Side-chain changes in a nanobody directed at Campylobacter acyl carrier protein

The target is acyl carrier protein from Campylobacter, with the sequence: MSEAQILLSDIGRDDISEQELNLLDDGIIDSVDIIALVAAMQSRYGKDLDAKFLSAENFQSIAALNNMIKNAYGV

The starting nanobody, numbered sequentially rather than by an antibody scheme, is: QVQLQESGGGSVQAGGSLKLSCAASGRTSSILSIGWFRQAPGQDREFVATILWGGRTKYADSVKGRFTISRDNAKNTGYLQMNSLKPEDTAVYYCAALARDPEDPGIFTFYWGQGTQVTVSS

Predicted starting complex, target first:
């Protein structure tokens, strides 16, 4: 499982497909899920997510989440 | 800009109740959701509960059935009713808000309150 899949599972969203590309725009996730994901990232990696990564683009797919995690935390 | 002010923390015996408040001010129309987090000494910050503008809620398993999150739209205030409190609930409780930037809706801003101490003694 990728880092994004682990985090999504941690917040109860293991229902999300890797093929889905517009998670926010299609309403599959919402701001409740974003808050939970940010909290899960901070807990797992031990530091706050830099505010520059808080863009809607970074939350649209598992691939985008994994790219954000790599750039923010080096993982 | 959004500012969050927590209140309602304190000390209570196990089995007791407390109600936390999180009053939002500033550009509150940009707020999408409000949430509560907690941090006990030596522990990571833990998700507790969150509420969406339309009333959808999410709770951590450790608090389901005991805690209730709610919102008063007219007062721009979120609430966390905490019942059946246990010593394990002892922590600093932080209010958080996620908002869209009104000038760049592709950007979110995450706001934290200063925290309020909740202590549950046995």
């Amino acid at each position: 499982m990728s880092e994004a899949q682990i985090l999504l599972s941690d917040i109860g969203r293991d229902d999300i497909s890797e093929q889905e590309l517009n998670l926010l725009d299609d309403g599959i996730i919402d701001s409740v899920d974003i808050i939970a994901l940010v909290a899960a990232m901070q807990s797992r990696y031990g530091k706050d997510l830099d505010a520059k990564f808080l863009s809607a683009e970074n939350f649209q797919s598992i691939a985008a989440l994994n790219n954000m995690i790599k750039n923010a935390y080096g993982v | 800009q959004v500012q969050l002010q927590e209140s309602g923390g304190g000390s209570v015996q196990a089995g007791g109740s407390l109600k936390l408040s999180c009053a939002a001010s500033g550009r509150t129309s940009s707020i999408l959701s409000i949430g509560w987090f907690r941090q006990a000494p030596g522990q990571d910050r833990e998700f507790v509960a969150t509420i969406l503008w339309g009333g959808r809620t999410k709770y951590a398993d450790s608090v389901k059935g005991r805690f209730t999150i709610s919102r008063d739209n007219a007062k721009n205030t979120g609430y966390l009713q905490m019942n059946s409190l246990k010593p394990e609930d002892t922590a600093v409780y932080y209010c958080a808000a996620l908002a869209r930037d009104p000038e760049d809706p592709g950007i979110f801003t995450f706001y934290w309150g200063q925290g309020t101490q909740v202590t549950v003694s046995s």

All structures here are computer models, and every effect on binding is predicted from them rather than measured.

Round 1. Phe108Gln alters a CDR3 residue whose ring lies against target Leu24, Ile34, Leu54, Ser55 and Ala56, and whose backbone hydrogen-bonds to that of Leu54. Predicted binding deteriorates relative to the starting design, which remains the reference, meaning the best design so far and the basis of the next change. The glutamine cannot be placed with confidence, so its contacts are unknown. A polar amide is probably a poor substitute for a hydrophobic side chain on this largely nonpolar patch.

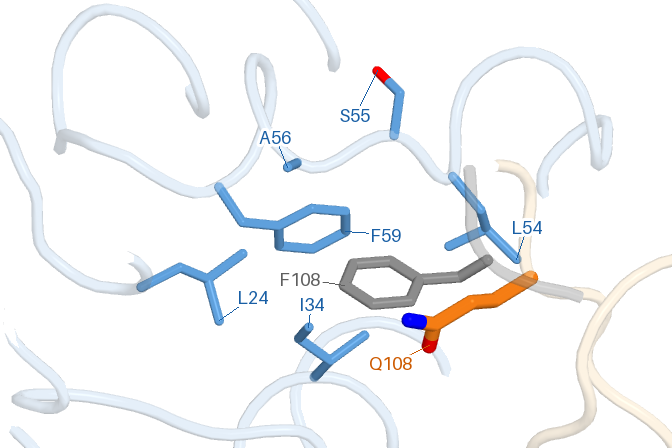
Phe108Gln, with the old side chain in gray, the new one in orange, and target Leu24, Ile34, Leu54, Ser55, Ala56 and Phe59 in blue. Each close-up shows one of several predicted models, with close polar atoms joined by dashes; the description keeps to bonds found in a majority of the models.

Round 2. Leu52Asn replaces a CDR2 leucine that rests on target Asp30 and Val32. With this change, the binder is predicted to bind far more avidly, and the variant becomes the reference. The asparagine keeps the Val32 contact and hydrogen-bonds to Asp30, while binder Arg56 now also packs against that aspartate. The likely gain is that a carboxylate once faced with hydrocarbon acquires a polar partner of similar size.

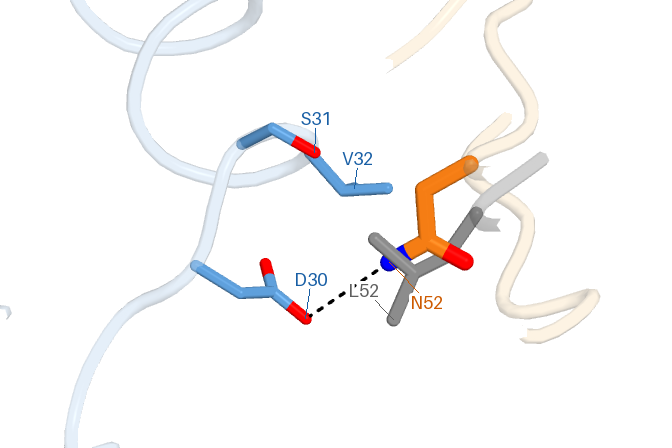
Leu52Asn with target Asp30, Ser31 and Val32.

Round 3. Leu32Phe enlarges a CDR1 residue in contact with target Ser31. The modelled complex seems much more loosely bound, and the leucine stays. Phenylalanine touches the same serine, so the contacts do not explain the loss. The rigid ring may simply be too bulky this close to the target helix.

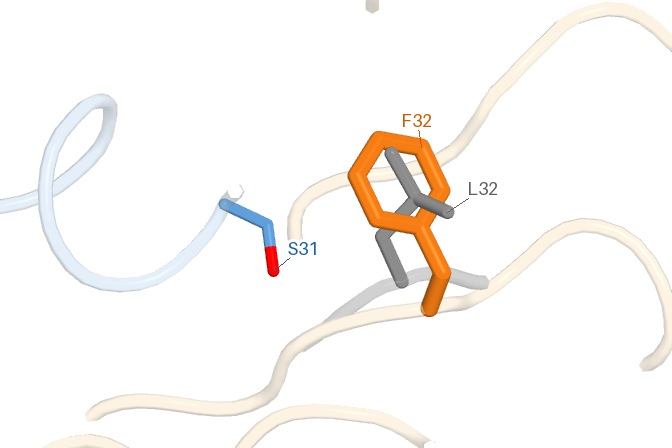
Leu32Phe with target Ser31.

Round 4. Arg56Lys and Phe108Met are made together. In CDR2, Arg56 forms salt bridges with target Asp30 and Asp33, lies against Asp30 and Val32, and sits near the like-charged target Arg13; Phe108 occupies the patch described in round 1. The pair is predicted to make the nanobody bind much worse, and neither change is kept. Lysine preserves the arginine's contacts except the bridge to Asp33. Methionine retains the backbone hydrogen bond but trades target Leu24 and Ala56 for Phe59, and binder Ile107 loses contact with target Ser55. Either the missing bridge or the altered CDR3 packing could be responsible.

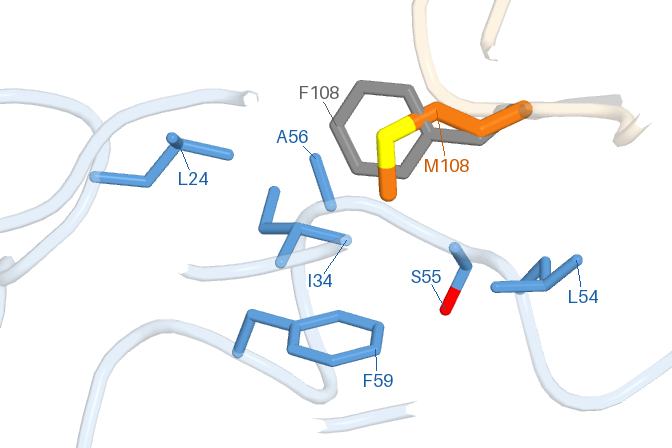
Phe108Met with target Leu24, Ile34, Leu54, Ser55, Ala56 and Phe59.

Round 5. Ile107Thr places a smaller, more polar side chain where CDR3 meets target Ser55. It is expected to leave binding about as it is, and the reference keeps its isoleucine. Threonine only grazes target Leu54 and Ser55, which suggests that the original side-chain contact contributes little.

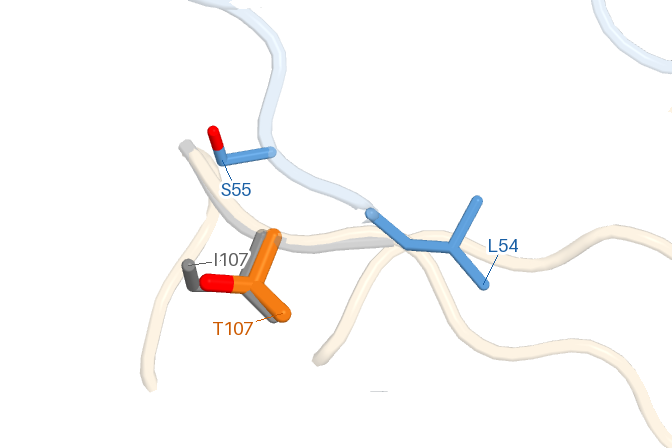
Ile107Thr with target Leu54 and Ser55.

Round 6. Ser33Asn is combined with Arg56His. The CDR1 serine only brushes target Ser31 and Ile35, whereas the arginine pairs with target Asp30 and Asp33. Computed affinity stands below that of the reference, and both changes are dropped. Asparagine packs against Ser31 and Ile35 and hydrogen-bonds to the Ser31 backbone, while binder Leu98 loses contact with that serine. Histidine still touches target Asp30 and Val32, but offers a hydrogen bond to Asp30 in place of the salt bridges. Lost charge pairing is a plausible cause, although the two changes cannot be separated here.

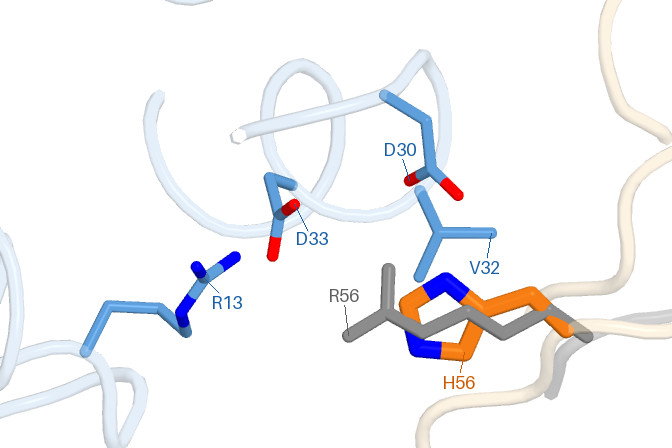
Arg56His with target Arg13, Asp30, Val32 and Asp33.

Round 7. Thr50Met and Asn52His both lie in CDR2, where the threonine contacts target Val32 and Ile35, and the asparagine touches Val32 and hydrogen-bonds to target Asp30. Predicted binding deteriorates sharply, so the reference is unchanged. Methionine keeps only the Ile35 contact, and histidine lies against Asp30 and Val32 without the hydrogen bond. That missing bond may matter, as may the added bulk at either position.

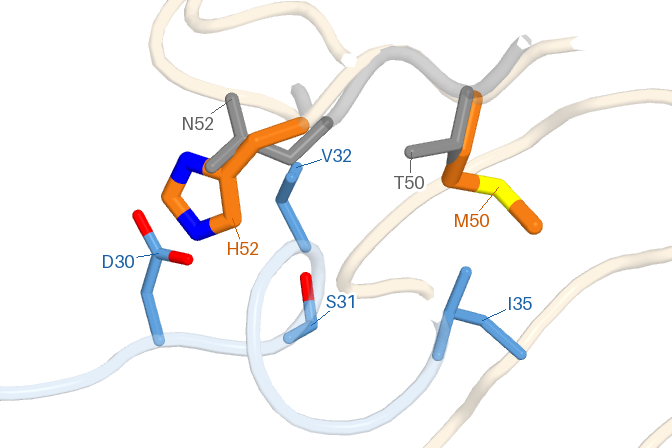
Thr50Met and Asn52His with target Asp30, Ser31, Val32 and Ile35.

Round 8. Ser33Leu puts a branched hydrocarbon in place of the serine that skims target Ser31 and Ile35. The binder is expected to bind far less avidly, and the change is discarded. Leucine reaches target Ser31, Val32 and Ile35, but binder Lys58 no longer packs against target Ile11. A large residue here probably wedges against the helix and disturbs the fit elsewhere, so added local contact need not be an advantage.

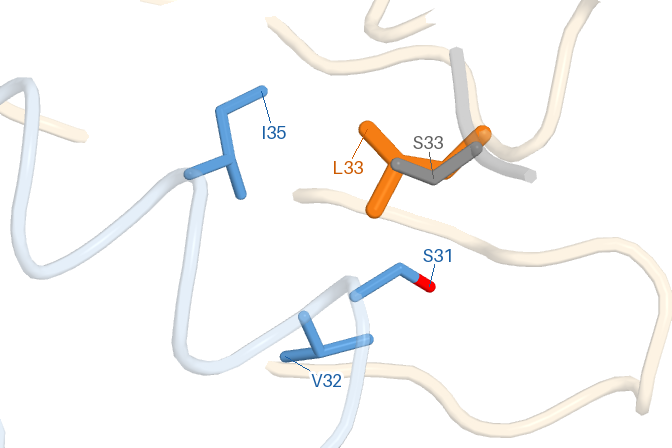
Ser33Leu with target Ser31, Val32 and Ile35.

Round 9. Ser33Ala is paired with Gly106Asn. The serine lightly touches target Ser31 and Ile35, and the CDR3 glycine shares a backbone hydrogen bond with target Ala56. The modelled complex seems more tightly bound, and both changes enter the reference. Each new residue keeps its predecessor's contacts. Elsewhere, the backbone of binder Leu32 gains a hydrogen bond to target Ser31, and binder Lys58 loses contact with target Val32. Alanine may let CDR1 settle against the helix, or asparagine may restrain CDR3, but neither change can be credited alone.

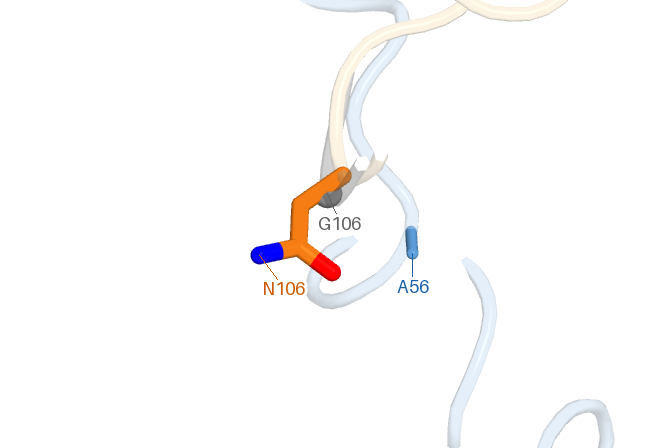
Gly106Asn with target Ala56.

Round 10. Thr109Val exchanges a hydroxyl for a methyl group at a CDR3 position with no persistent target contact. The nanobody is predicted to bind much as before, and the threonine is retained. Valine makes no lasting contact either, presumably because this side chain lies outside the interface.

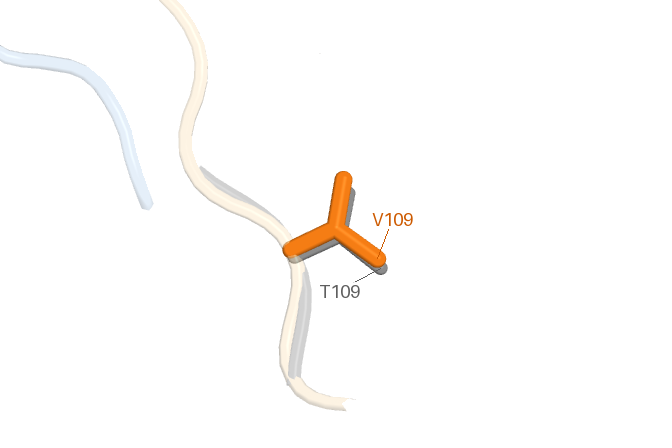
Thr109Val, with no target residue near enough to be drawn.

Round 11. Thr109Ile introduces a larger hydrophobic residue at the same noncontacting position. It is expected to leave binding essentially unchanged and is not adopted. Isoleucine also fails to engage the target, while binder Arg56 stops packing against target Asp30 and binder Phe110 against target Leu54. These shifts appear to cost little, and extra hydrophobicity seems of no use without a surface to bury it against.

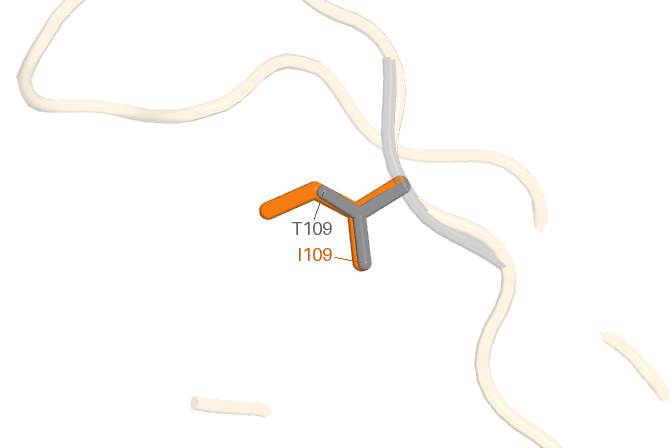
Thr109Ile, with no target residue near enough to be drawn.

Round 12. Lys58Glu reverses the charge of a CDR2 residue that hydrogen-bonds to the backbone of target Ile11 and lies against Ile11 and Ala36. Predicted affinity falls below that of the reference, and the lysine stays. Glutamate makes only glancing contact with target Ile11 and Val32. It gives up both the hydrogen bond and the packing, and its charge may be unwelcome on this acidic protein.

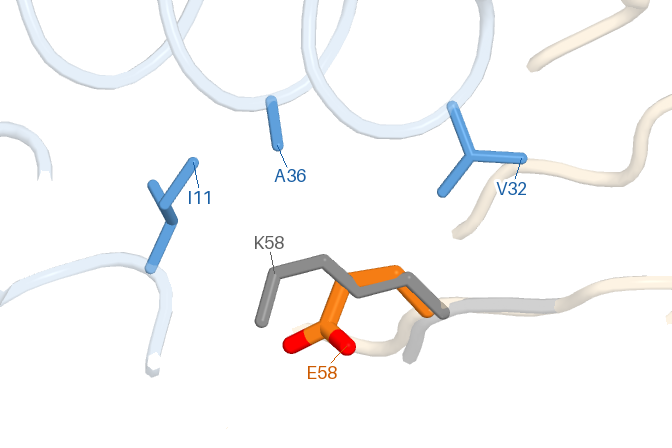
Lys58Glu with target Ile11, Val32 and Ala36.

Round 13. Leu98Ile moves the branch point of a CDR3 side chain that sits on target Ser31, Ile34 and Ile35. Computed binding deteriorates greatly, and the reference keeps its leucine. Isoleucine retains Ile34 and Ile35 but loses Ser31, and binder Ile107 parts from target Ser55. Since the two residues are isomers, the site appears to select for shape, with branching next to the backbone fitting poorly.

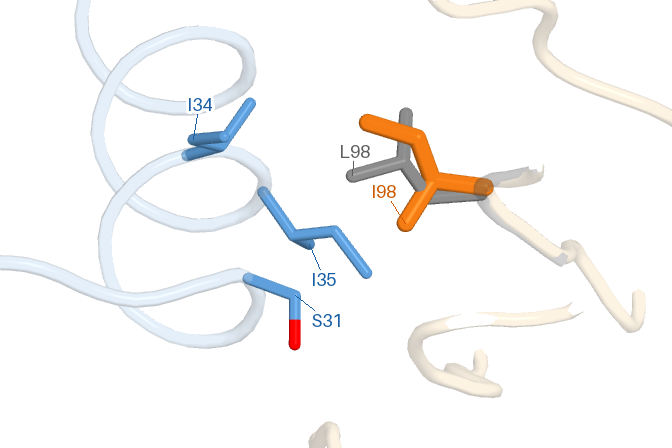
Leu98Ile with target Ser31, Ile34 and Ile35.

Round 14. Lys58Met substitutes an uncharged, flexible chain for the lysine that touches target Ile11 and Ala36 and bonds to the Ile11 backbone. The binder is predicted to bind more avidly, and the change is carried into the reference. Methionine leaves Ile11 and rests on target Val32 and Ala36. Burying a nonpolar side chain on this helix face probably outweighs the lost hydrogen bond, a compensation that glutamate could not offer.

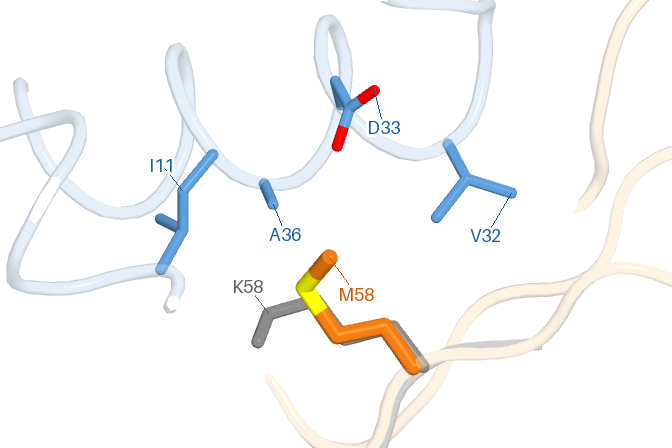
Lys58Met with target Ile11, Val32, Asp33 and Ala36.

Round 15. Arg56His, now made alone, replaces the arginine that bridges target Asp30 and Asp33 and lies against Asp30 and Val32. The modelled complex seems far more loosely bound, so the arginine remains. Histidine hydrogen-bonds to Asp30 and touches Val32, but forms no salt bridge. More distant contacts also shift: binder Leu32 loses its bond to target Ser31, binder Arg45 loses its salt bridge to target Asp48, and binder Phe37 moves from target Ile35 to Ala36. Binder Ala96 and Phe108 gain contact with target Ile35 and Phe59, respectively. The shorter, mostly neutral histidine probably cannot anchor the acidic pair. The loss is larger than in round 6, but the references differ, so this does not show that Ser33Asn helps.

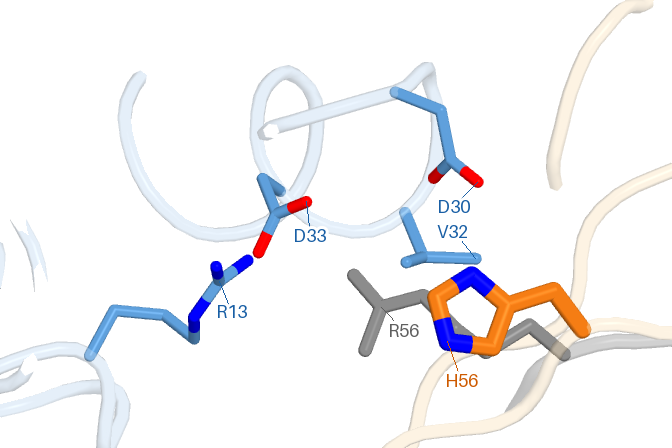
Arg56His with target Arg13, Asp30, Val32 and Asp33.

Round 16. Asn52His, also made alone, replaces the asparagine that hydrogen-bonds to target Asp30 and touches Val32. It is predicted to make the nanobody bind much worse and is set aside. Histidine lies against Asp30 without bonding to it and loses Val32, while binder Arg56 no longer packs against the aspartate. Together with round 2, this suggests that the site needs a compact, well-placed hydrogen-bond donor. Histidine could therefore account for round 7, leaving the effect of Thr50Met unknown.

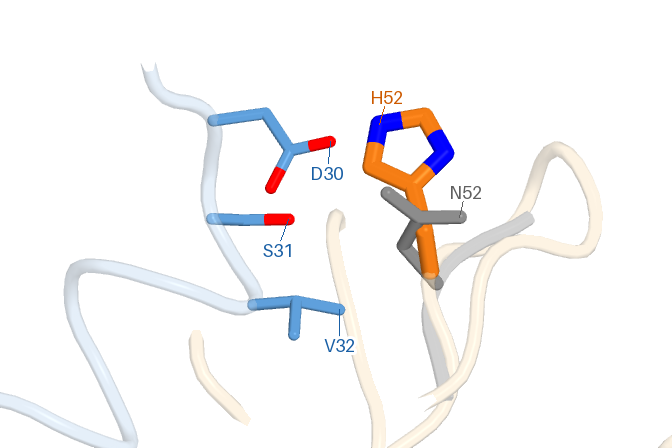
Asn52His with target Asp30, Ser31 and Val32.

Round 17. Phe108Leu puts an aliphatic side chain in place of the ring that contacts target Leu24, Ile34, Leu54, Ser55 and Ala56. Predicted affinity stands about level with that of the reference, which keeps phenylalanine. Leucine preserves the backbone bond to Leu54 and exchanges Leu24 and Ile34 for target Phe59. In addition, binder Leu32 packs against target Ser31, binder Arg100 forms a salt bridge with target Asp25, and binder Asn106 gains a hydrogen bond to the Ala56 backbone. Set beside glutamine, leucine suggests that hydrophobicity matters more here than aromaticity, although the gains elsewhere may offset some loss.

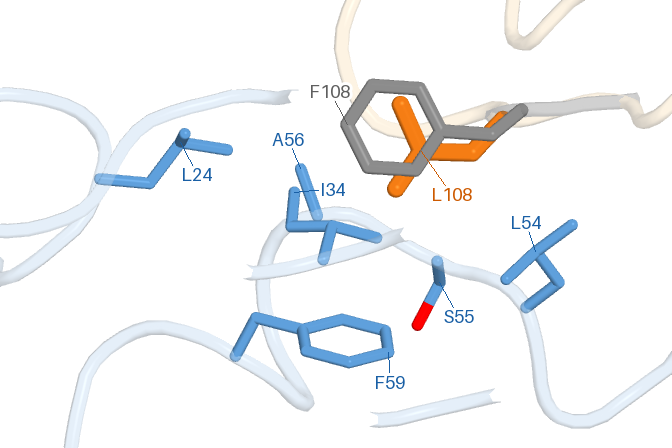
Phe108Leu with target Leu24, Ile34, Leu54, Ser55, Ala56 and Phe59.

Round 18. Phe110Ile shortens a CDR3 side chain that reaches target Ile35, Val38 and Leu54. Predicted binding holds roughly steady, and the reference is unchanged. Isoleucine touches only Leu54, so the ring's contacts with Ile35 and Val38 appear dispensable.

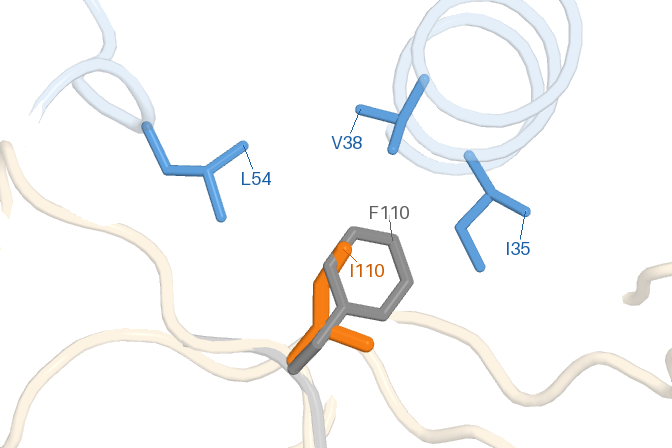
Phe110Ile with target Ile35, Val38 and Leu54.

The best design overall is the reference established in round 14, carrying Ser33Ala, Leu52Asn, Lys58Met and Gly106Asn. Its interface is modelled with confidence, and it is predicted to bind far better than the starting nanobody.

Its sequence is: QVQLQESGGGSVQAGGSLKLSCAASGRTSSILAIGWFRQAPGQDREFVATINWGGRTMYADSVKGRFTISRDNAKNTGYLQMNSLKPEDTAVYYCAALARDPEDPNIFTFYWGQGTQVTVSS

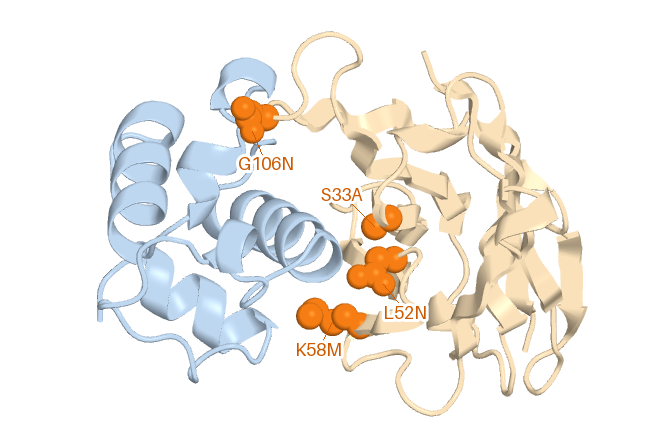
The final complex, with the target in pale blue, the binder in pale orange, and side chains that differ from the start as orange spheres.

The predictions favor a binder that meets the target's acidic pair, Asp30 and Asp33, with precise polar partners in CDR2. Asparagine at binder position 52 hydrogen-bonds to Asp30, and arginine at 56 bridges both aspartates despite the nearby target Arg13. Histidine is strongly disfavored at either position.

The adjoining target helix, from Ser31 to Ala39, is best matched by nonpolar side chains of suitable shape. The predictions favor methionine over lysine at binder position 58, and disfavor glutamate there. They prefer leucine to isoleucine at 98 and to phenylalanine at 32. Binder position 33 is best kept small, with leucine avoided, though alanine's benefit is seen only together with Asn106. Binder Thr50 and framework residues Phe37 and Phe47 also cover this helix, but their individual contributions are untested.

At the target patch around Leu54 and Ala56, the models favor backbone hydrogen bonds from CDR3 with a hydrophobic residue at binder position 108, either phenylalanine or leucine rather than glutamine. Binder positions 107, 109 and 110 tolerate the changes tried, with no clear predicted gain.